Scientist: A phenylalanine on one of the target's strands meets a tryptophan from our 76-residue minibinder. The target is a catechol 2,3-dioxygenase-like enzyme of the lactoylglutathione lyase family.

Target sequence: MPLPLPALHHVGLVVEDITAAAADYERRWNVTAGPVHDLTFPQAHVHGERLDLSARYSFIDTGASQIELIQPVSEASPYTEFLEANGGDGVHHLAYFVDTIDDYLDQLRAAGEPVDLVLDAVVPGGGRFVYLDGLAHGPVVELIETPR

Starting binder: MRIEDVPGLSMEELRRRFREYNDRLARAGDDEEARRLVLALLREAVRQGGQEAIREYWWSLMGMDDEDQREVARAL

A model of the two together, with the target as the first chain:
């Protein structure tokens, strides 16, 4: 049976200054941004190249879904690429939790669709996330597989 | 509240308390009491709710150090 995309979990924004962006969201929209986390994903694959990916993250919980703010730290990252291509802050990705990322990738391959991973990273405890190129029609698609 | 009060709370109470202590951490990142309570609340939420709790609190889990993340995962 074909695997549909599940419910949208969050929209990821890449921003130059996460503190300023969070403050603007809180002031304008009466929301609370969560703590800023400095995270490193060692030996992530960025366009197939193994690097350490580091960035600063904060989430805004709006109920049914969330907004993720990301400020790049490491130089060779999808986030710095986005800021350069976009000319500043913007919407980078839509994110979905799935049971098994590889089942989705296999489905795309079997259908003859491109499977170009912008990012493939592991999470402590066994989770994983990938960024798939949104092609001409939208932002990056993020698939997230939680620890088992 | 105390950490030993966390086991057995309802999911509704876990969410409410989690919001309370997570807000304290957002205001003061060195609040060690709030940090320990957030970890305990998340572990209990995952013990009760499994993968759905992991997904609900993904943003908080990702902010924890590696050992704490593994500790939460062990509650599955």
């Amino acid at each position: 049976m074909p695997l549909p995309l599940p419910a949208l979990h969050h929209v990821g924004l890449v921003v130059e200054d996460i503190t300023a962006a969070a403050a603007d969201y809180e002031r304008r929209w009466n929301v609370t941004a969560g703590p800023v986390h400095d995270l490193t994903f060692p030996q992530a694959h960025v366009h197939g190249e193994r690097l350490d990916l580091s960035a600063r993250y904060s989430f805004i919980d709006t109920g049914a879904s969330q907004i993720e703010l990301i400020q790049p730290v490491s130089e060779a990252s999808p986030y710095t690429e986005f800021l350069e291509a976009n000319g500043g802050d913007g919407v980078h990705h839509l994110a979905y939790f799935v049971d098994t990322i590889d089942d989705y990738l296999d489905q795309l391959r079997a259908a003859g669709e491109p499977v170009d991973l912008v990012l493939d990273a592991v999470v402590p405890g066994g989770g994983r996330f990938v960024y798939l190129d949104g092609l001409a029609h939208g932002p990056v698609v993020e698939l997230i597989e939680t620890p088992r | 509240m105390r950490i030993e009060d966390v086991p057995g709370l309802s999911m509704e109470e876990l969410r409410r308390r989690f919001r309370e202590y997570n807000d304290r951490l957002a205001r003061a990142g060195d609040d060690e009491e709030a940090r320990r309570l957030v970890l305990a609340l998340l572990r209990e939420a995952v013990r009760q709710g499994g993968q759905e709790a992991i997904r609900e609190y993904w943003w908080s889990l990702m902010g924890m150090d590696d050992e704490d993340q593994r500790e939460v995962a062990r509650a599955l």

Colleague: Every structure and outcome here is computed, and none is measured. The binder's helix 3 lies across the target's strands, with W59 against target F59 and W58 against target F97, V123, I144 and T146. Helices 1 and 4 reach target loops.

Scientist: Binder A26, in helix 1, rests on target P35, and the terminal L76 on target R148. Can the A26E, L76F variant out-bind the start?

Colleague: No, it is predicted to fall far short. No reliable bound arrangement emerges, so contacts cannot tell us which edit is responsible.

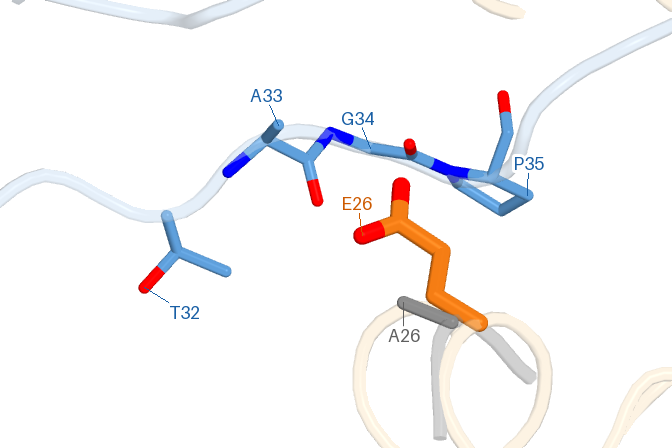
A26E laid onto the earlier pose, with the old side chain gray, the new one orange, and target T32, A33, G34 and P35 blue. Here and below, any dashes link polar atoms that lie close in one sampled model; a bond that most other predictions lack is treated as absent in the text.

Scientist: In helix 3, Q51 hydrogen-bonds to target T146 and the P147 backbone, while W59 meets target F59. Before I order Q51F with W59L, does the pair hurt binding?

Colleague: Yes, predicted binding suffers badly, and the binder's placement becomes uncertain. Phenylalanine cannot make glutamine's hydrogen bonds, and leucine has no ring; either loss might matter.

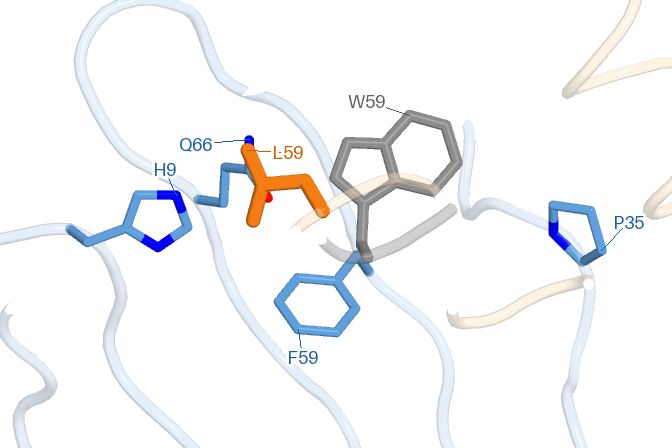
W59L laid onto the earlier pose, near target H9, P35, F59 and Q66.

Scientist: Binder L25 grazes target P35, and M62, in helix 3, sits against target L39, F41 and V123. Does L25V with M62F gain or lose affinity?

Colleague: It loses predicted affinity. V25 has no lasting target contact, while F62 keeps L39 and F41 but trades V123 for target Y57 and F59. The rigid ring may fit less well than methionine, though the edits are not separated.

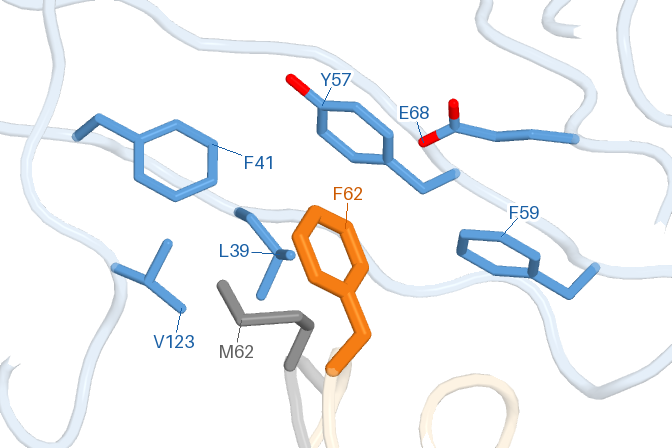
M62F among target L39, F41, Y57, F59, E68 and V123.

Scientist: Binder N22 and A26 both lean on target P35. What is the net effect of N22D with A26I?

Colleague: A net loss in modelled binding. I26 contacts target P35 and H37, while D22 only brushes them. The added charge or the added bulk could be responsible.

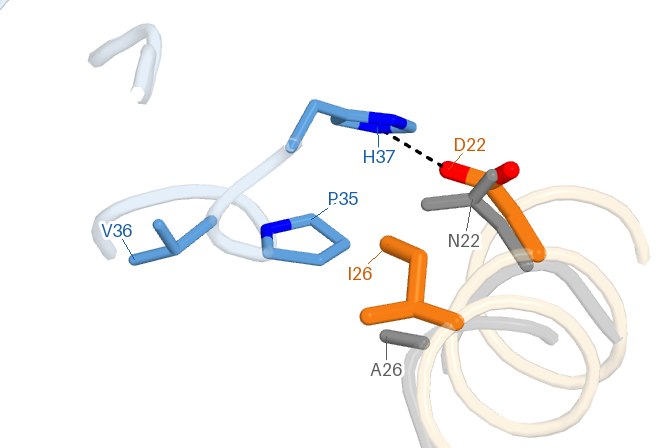
N22D and A26I by target P35, V36 and H37, with the old binder laid onto the new pose.

Scientist: Binder R55 touches target F97, salt-bridges to D99 and hydrogen-bonds through its backbone to H9. In helix 4, D66 touches target P124. Can R55V with D66W beat the running best?

Colleague: No, it falls far short in the prediction, with no dependable placement. Losing the salt bridge or crowding the target loop might explain that.

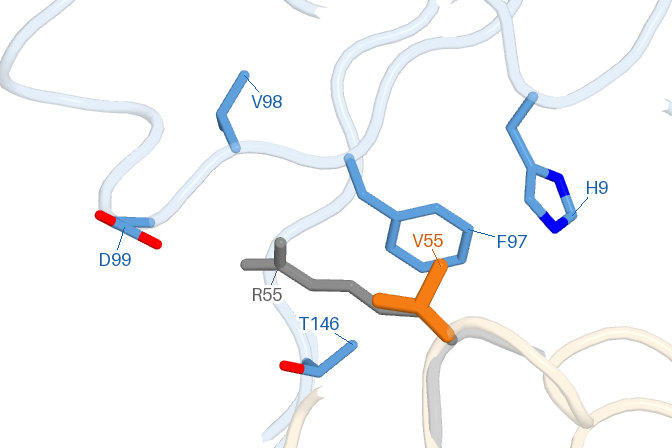
R55V laid onto the earlier pose, near target H9, F97, D99 and T146.

Scientist: G63, in helix 3, hardly reaches target H37 and L39. Before G63E goes on the order sheet, does it hurt?

Colleague: Yes, binding is expected to suffer. E63 lies against H37 and hydrogen-bonds to it, while binder R55 loses its bond to target H9. The new bond may not repay the cost of partly burying a charge.

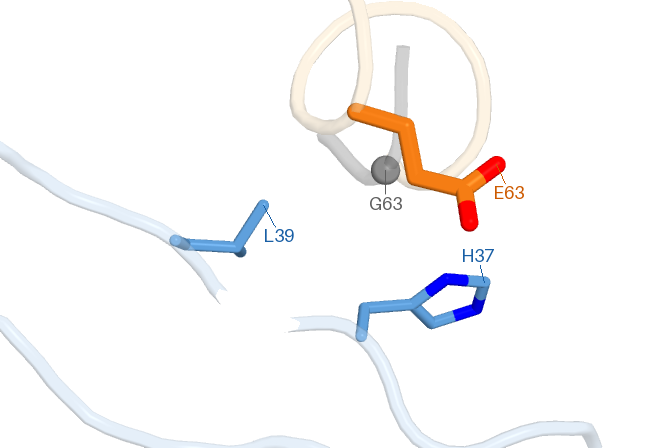
G63E beside target H37 and L39.

Scientist: Does N22S, changing a residue that rests on target P35, gain or lose affinity?

Colleague: Neither; predicted affinity is about the same, so the start remains the running best. Binder S22 and A26 both lack steady contact with P35, suggesting this edge contributes little.

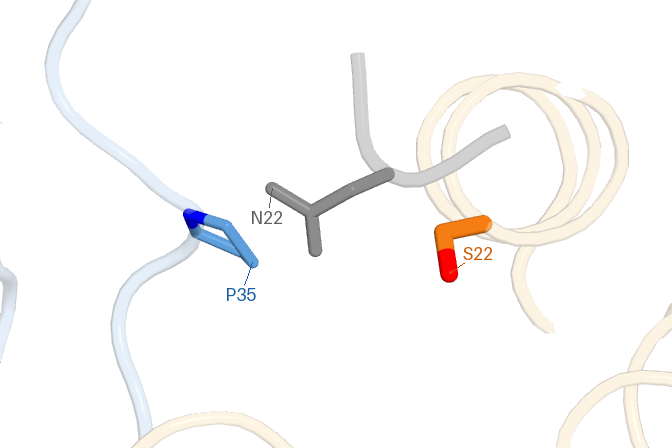
N22S near target P35.

Scientist: What is the net effect of G63V, at the glycine that skims target H37 and L39?

Colleague: A net gain in predicted binding, and G63V is carried forward. V63 settles against H37, although binder R55 loses its bond to target H9 and binder M62 leaves target L39. A small nonpolar side chain probably fills spare room without glutamate's charge.

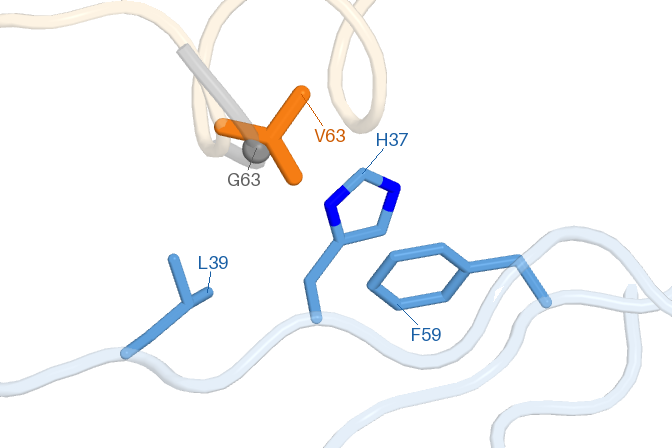
G63V with target H37, L39 and F59.

Scientist: In helix 4, Q69 now touches target P124 and hydrogen-bonds to the G125 backbone, and A73 touches target P147. Can Q69N with A73R out-bind the running best?

Colleague: No, its computed binding falls short. N69 contacts G125, while R73 takes over the backbone bond and keeps P147. Binder M62 loses target V123. Shorter asparagine or charged arginine may seat the helix less well.

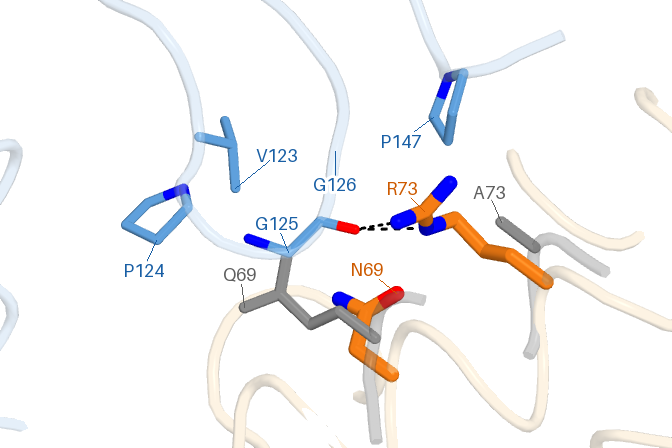
Q69N and A73R near target V123, P124, G125, G126 and P147.

Scientist: Before I order Q69L alone, does replacing that glutamine against target P124 and G125 hurt?

Colleague: Yes, modelled binding suffers greatly. L69 touches G125 without the hydrogen bond, and binder A73 and L76 lose target P147 and R148. Leucine seemingly offers too little in exchange to hold this end in place.

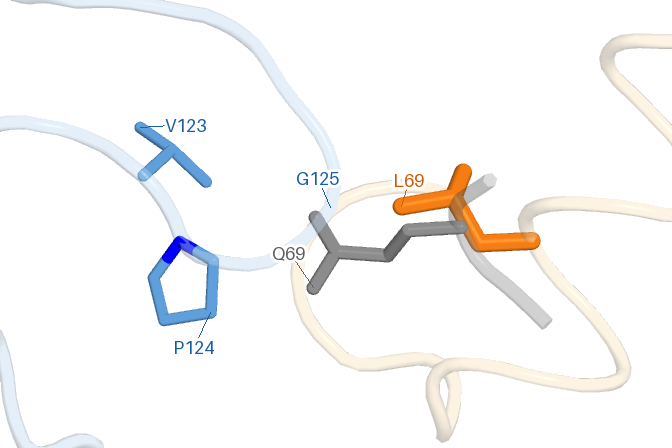
Q69L beside target V123, P124 and G125.

Scientist: Binder W59 now contacts target H9, H10, F59 and E68 and hydrogen-bonds to Q66. Binder Q69 still holds target P124 and G125. Does W59M with Q69Y gain or lose affinity?

Colleague: It loses a great deal of predicted affinity. M59 keeps only target H10 and F59, and Y69 lies against target G125 and P147. Both hydrogen bonds disappear, and either loss could contribute.

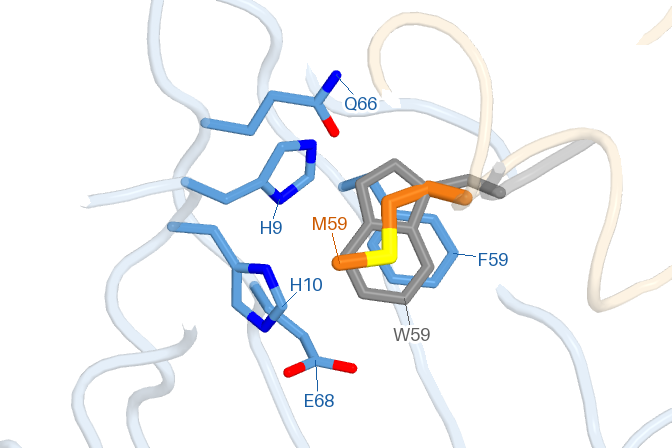
W59M among target H9, H10, F59, Q66 and E68.

Scientist: D23, in helix 1, has no persistent target contact. What is the net effect of D23R?

Colleague: Essentially none is predicted, and the edit is not kept. R23 also stays clear of the target, which probably explains why reversing the charge matters so little.

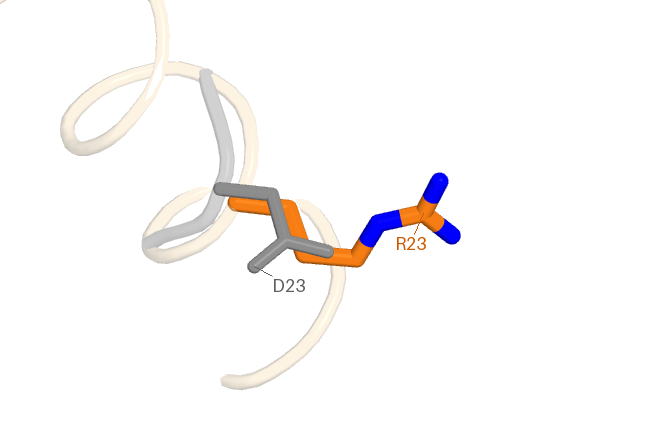
D23R, with no target residue close enough to draw.

Scientist: Can W59H out-bind the running best, given that tryptophan's contacts with target H9, H10, F59, Q66 and E68?

Colleague: Yes, it is predicted to, and W59H joins G63V. H59 retains target H10 and F59 and the hydrogen bond to Q66. Binder R70 also gains contact with target G125 and a bond to the P124 backbone. A smaller ring that still hydrogen-bonds may let the binder settle better in this partly polar patch.

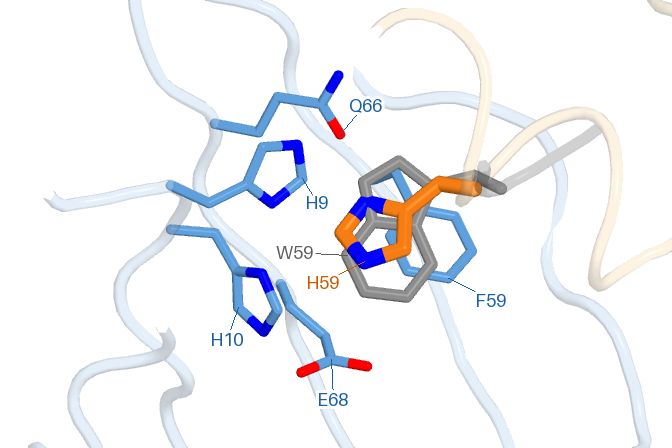
W59H among target H9, H10, F59, Q66 and E68.

Scientist: Binder Q69 now touches target G125 and bonds to its backbone, and A73 rests on target P147. Before I order Q69M with A73F, does the pair hurt?

Colleague: No, it actually helps predicted binding, and both edits are kept. M69 contacts target V123 and G125, while F73 covers target G125, G126 and P147. Glycines leave backbone accessible to a flat ring, so broader packing may outweigh losing the hydrogen bond and binder R55's salt bridge. Neither edit can take the credit alone.

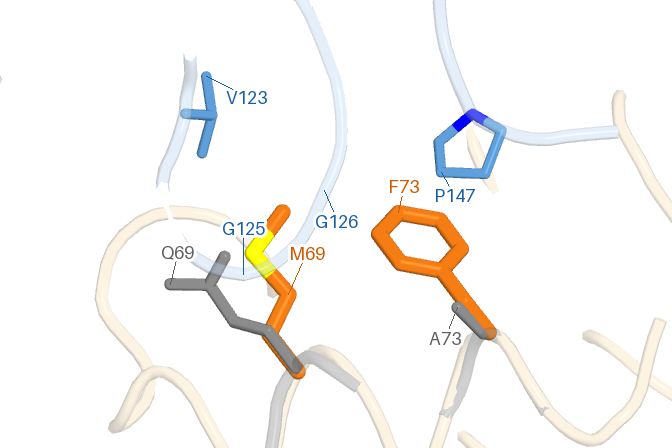
Q69M and A73F against target V123, G125, G126 and P147.

Scientist: Binder V63 now touches target H37, L39 and F59, and binder D66 touches target P124. Does V63M with D66F gain or lose affinity?

Colleague: It loses affinity in the prediction. M63 exchanges L39 for target Y57, and F66 adds target G125. These contacts offer no clear explanation, though either side chain could be too large.

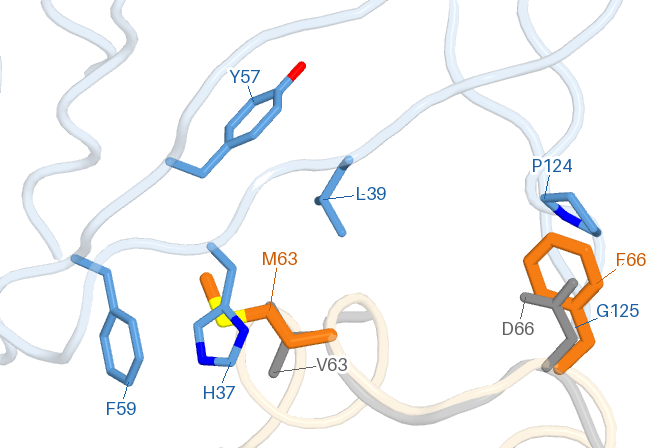
V63M and D66F near target H37, L39, Y57, F59, P124 and G125.

Scientist: Binder D23 still has no steady partner on the target. What is the net effect of D23R on this running best?

Colleague: No appreciable effect on computed binding, so it is left out. R23 again finds no partner, and binder V63 loses target F59 at little apparent cost.

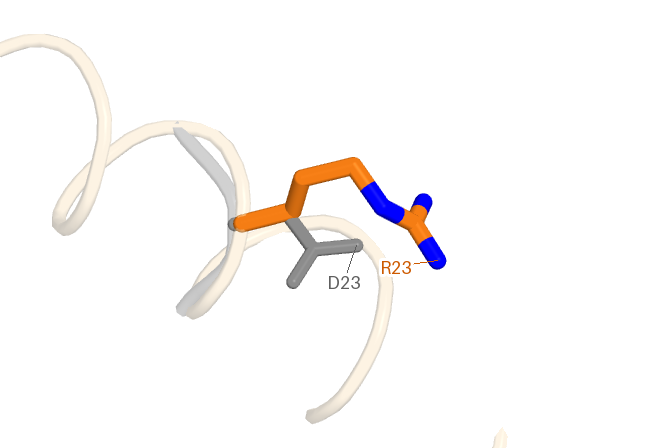
D23R, with no target residue within drawing distance.

Scientist: L61, in helix 3, also lacks a steady target contact. Can D23R with L61V beat the running best?

Colleague: No, it is expected to fall far short. Neither new residue engages the target, so direct contacts do not explain it. Since D23R alone is neutral, suspicion falls on L61V or the combination. Valine is shorter and less suited to helices than leucine, and here it may disturb the binder's own fold.

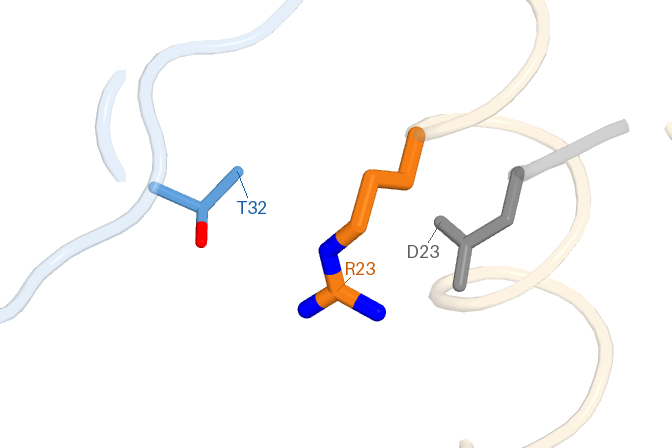
D23R near target T32.

Scientist: Binder M62 now rests on target F41. Before M62R goes on the order sheet, does it hurt binding?

Colleague: Yes, predicted binding suffers severely. R62 leaves F41 for target Y57 and a salt bridge with target E68, while binder W58 and V63 lose target H9 and F59, respectively. The salt bridge probably cannot compensate for placing a charge in largely nonpolar surroundings.

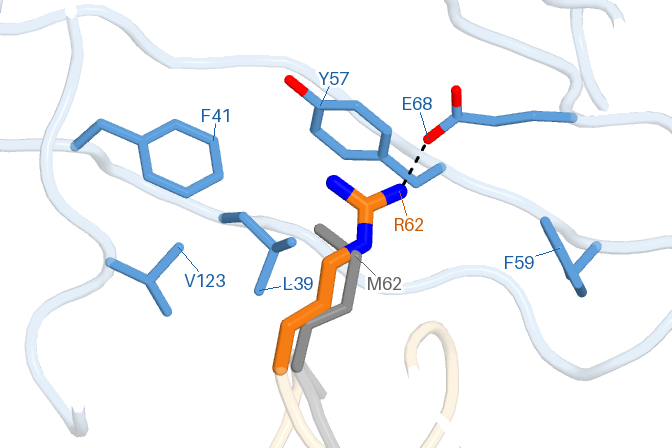
M62R among target L39, F41, Y57, F59, E68 and V123.

Scientist: Which design comes out best overall?

Colleague: The one carrying W59H, G63V, Q69M and A73F. It is predicted to bind far better than the start, with a confidently modelled interface.

Final binder: MRIEDVPGLSMEELRRRFREYNDRLARAGDDEEARRLVLALLREAVRQGGQEAIREYWHSLMVMDDEDMREVFRAL

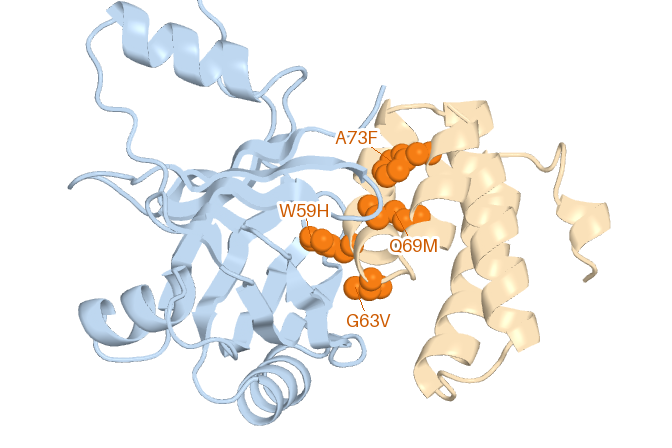
The final complex, with the target pale blue, the binder pale orange and side chains that differ from the start as orange spheres.

Scientist: So what does this target want from a binder?

Colleague: The predictions favor a helix across its strands, with W58 against target H9, F97, V123, I144 and T146, although that tryptophan is never varied. Beside it, they favor a small hydrogen-bonding ring at binder position 59 for target Q66, flexible nonpolar methionine at 62 for target F41, and compact valine at 63 for target H37, L39 and F59.

Along the target's loops, they favor binder M69 and F73 together, covering target V123, G125, G126 and P147. Binder Q51, R55 and R70 supply hydrogen bonds around this packing, though their individual worth is untested.

They disfavor arginine at binder position 62, glutamate at 63, leucine alone at 69, and probably shortening L61. A new hydrogen bond or salt bridge is no guarantee of better predicted binding when the side chain that makes it suits its surroundings poorly.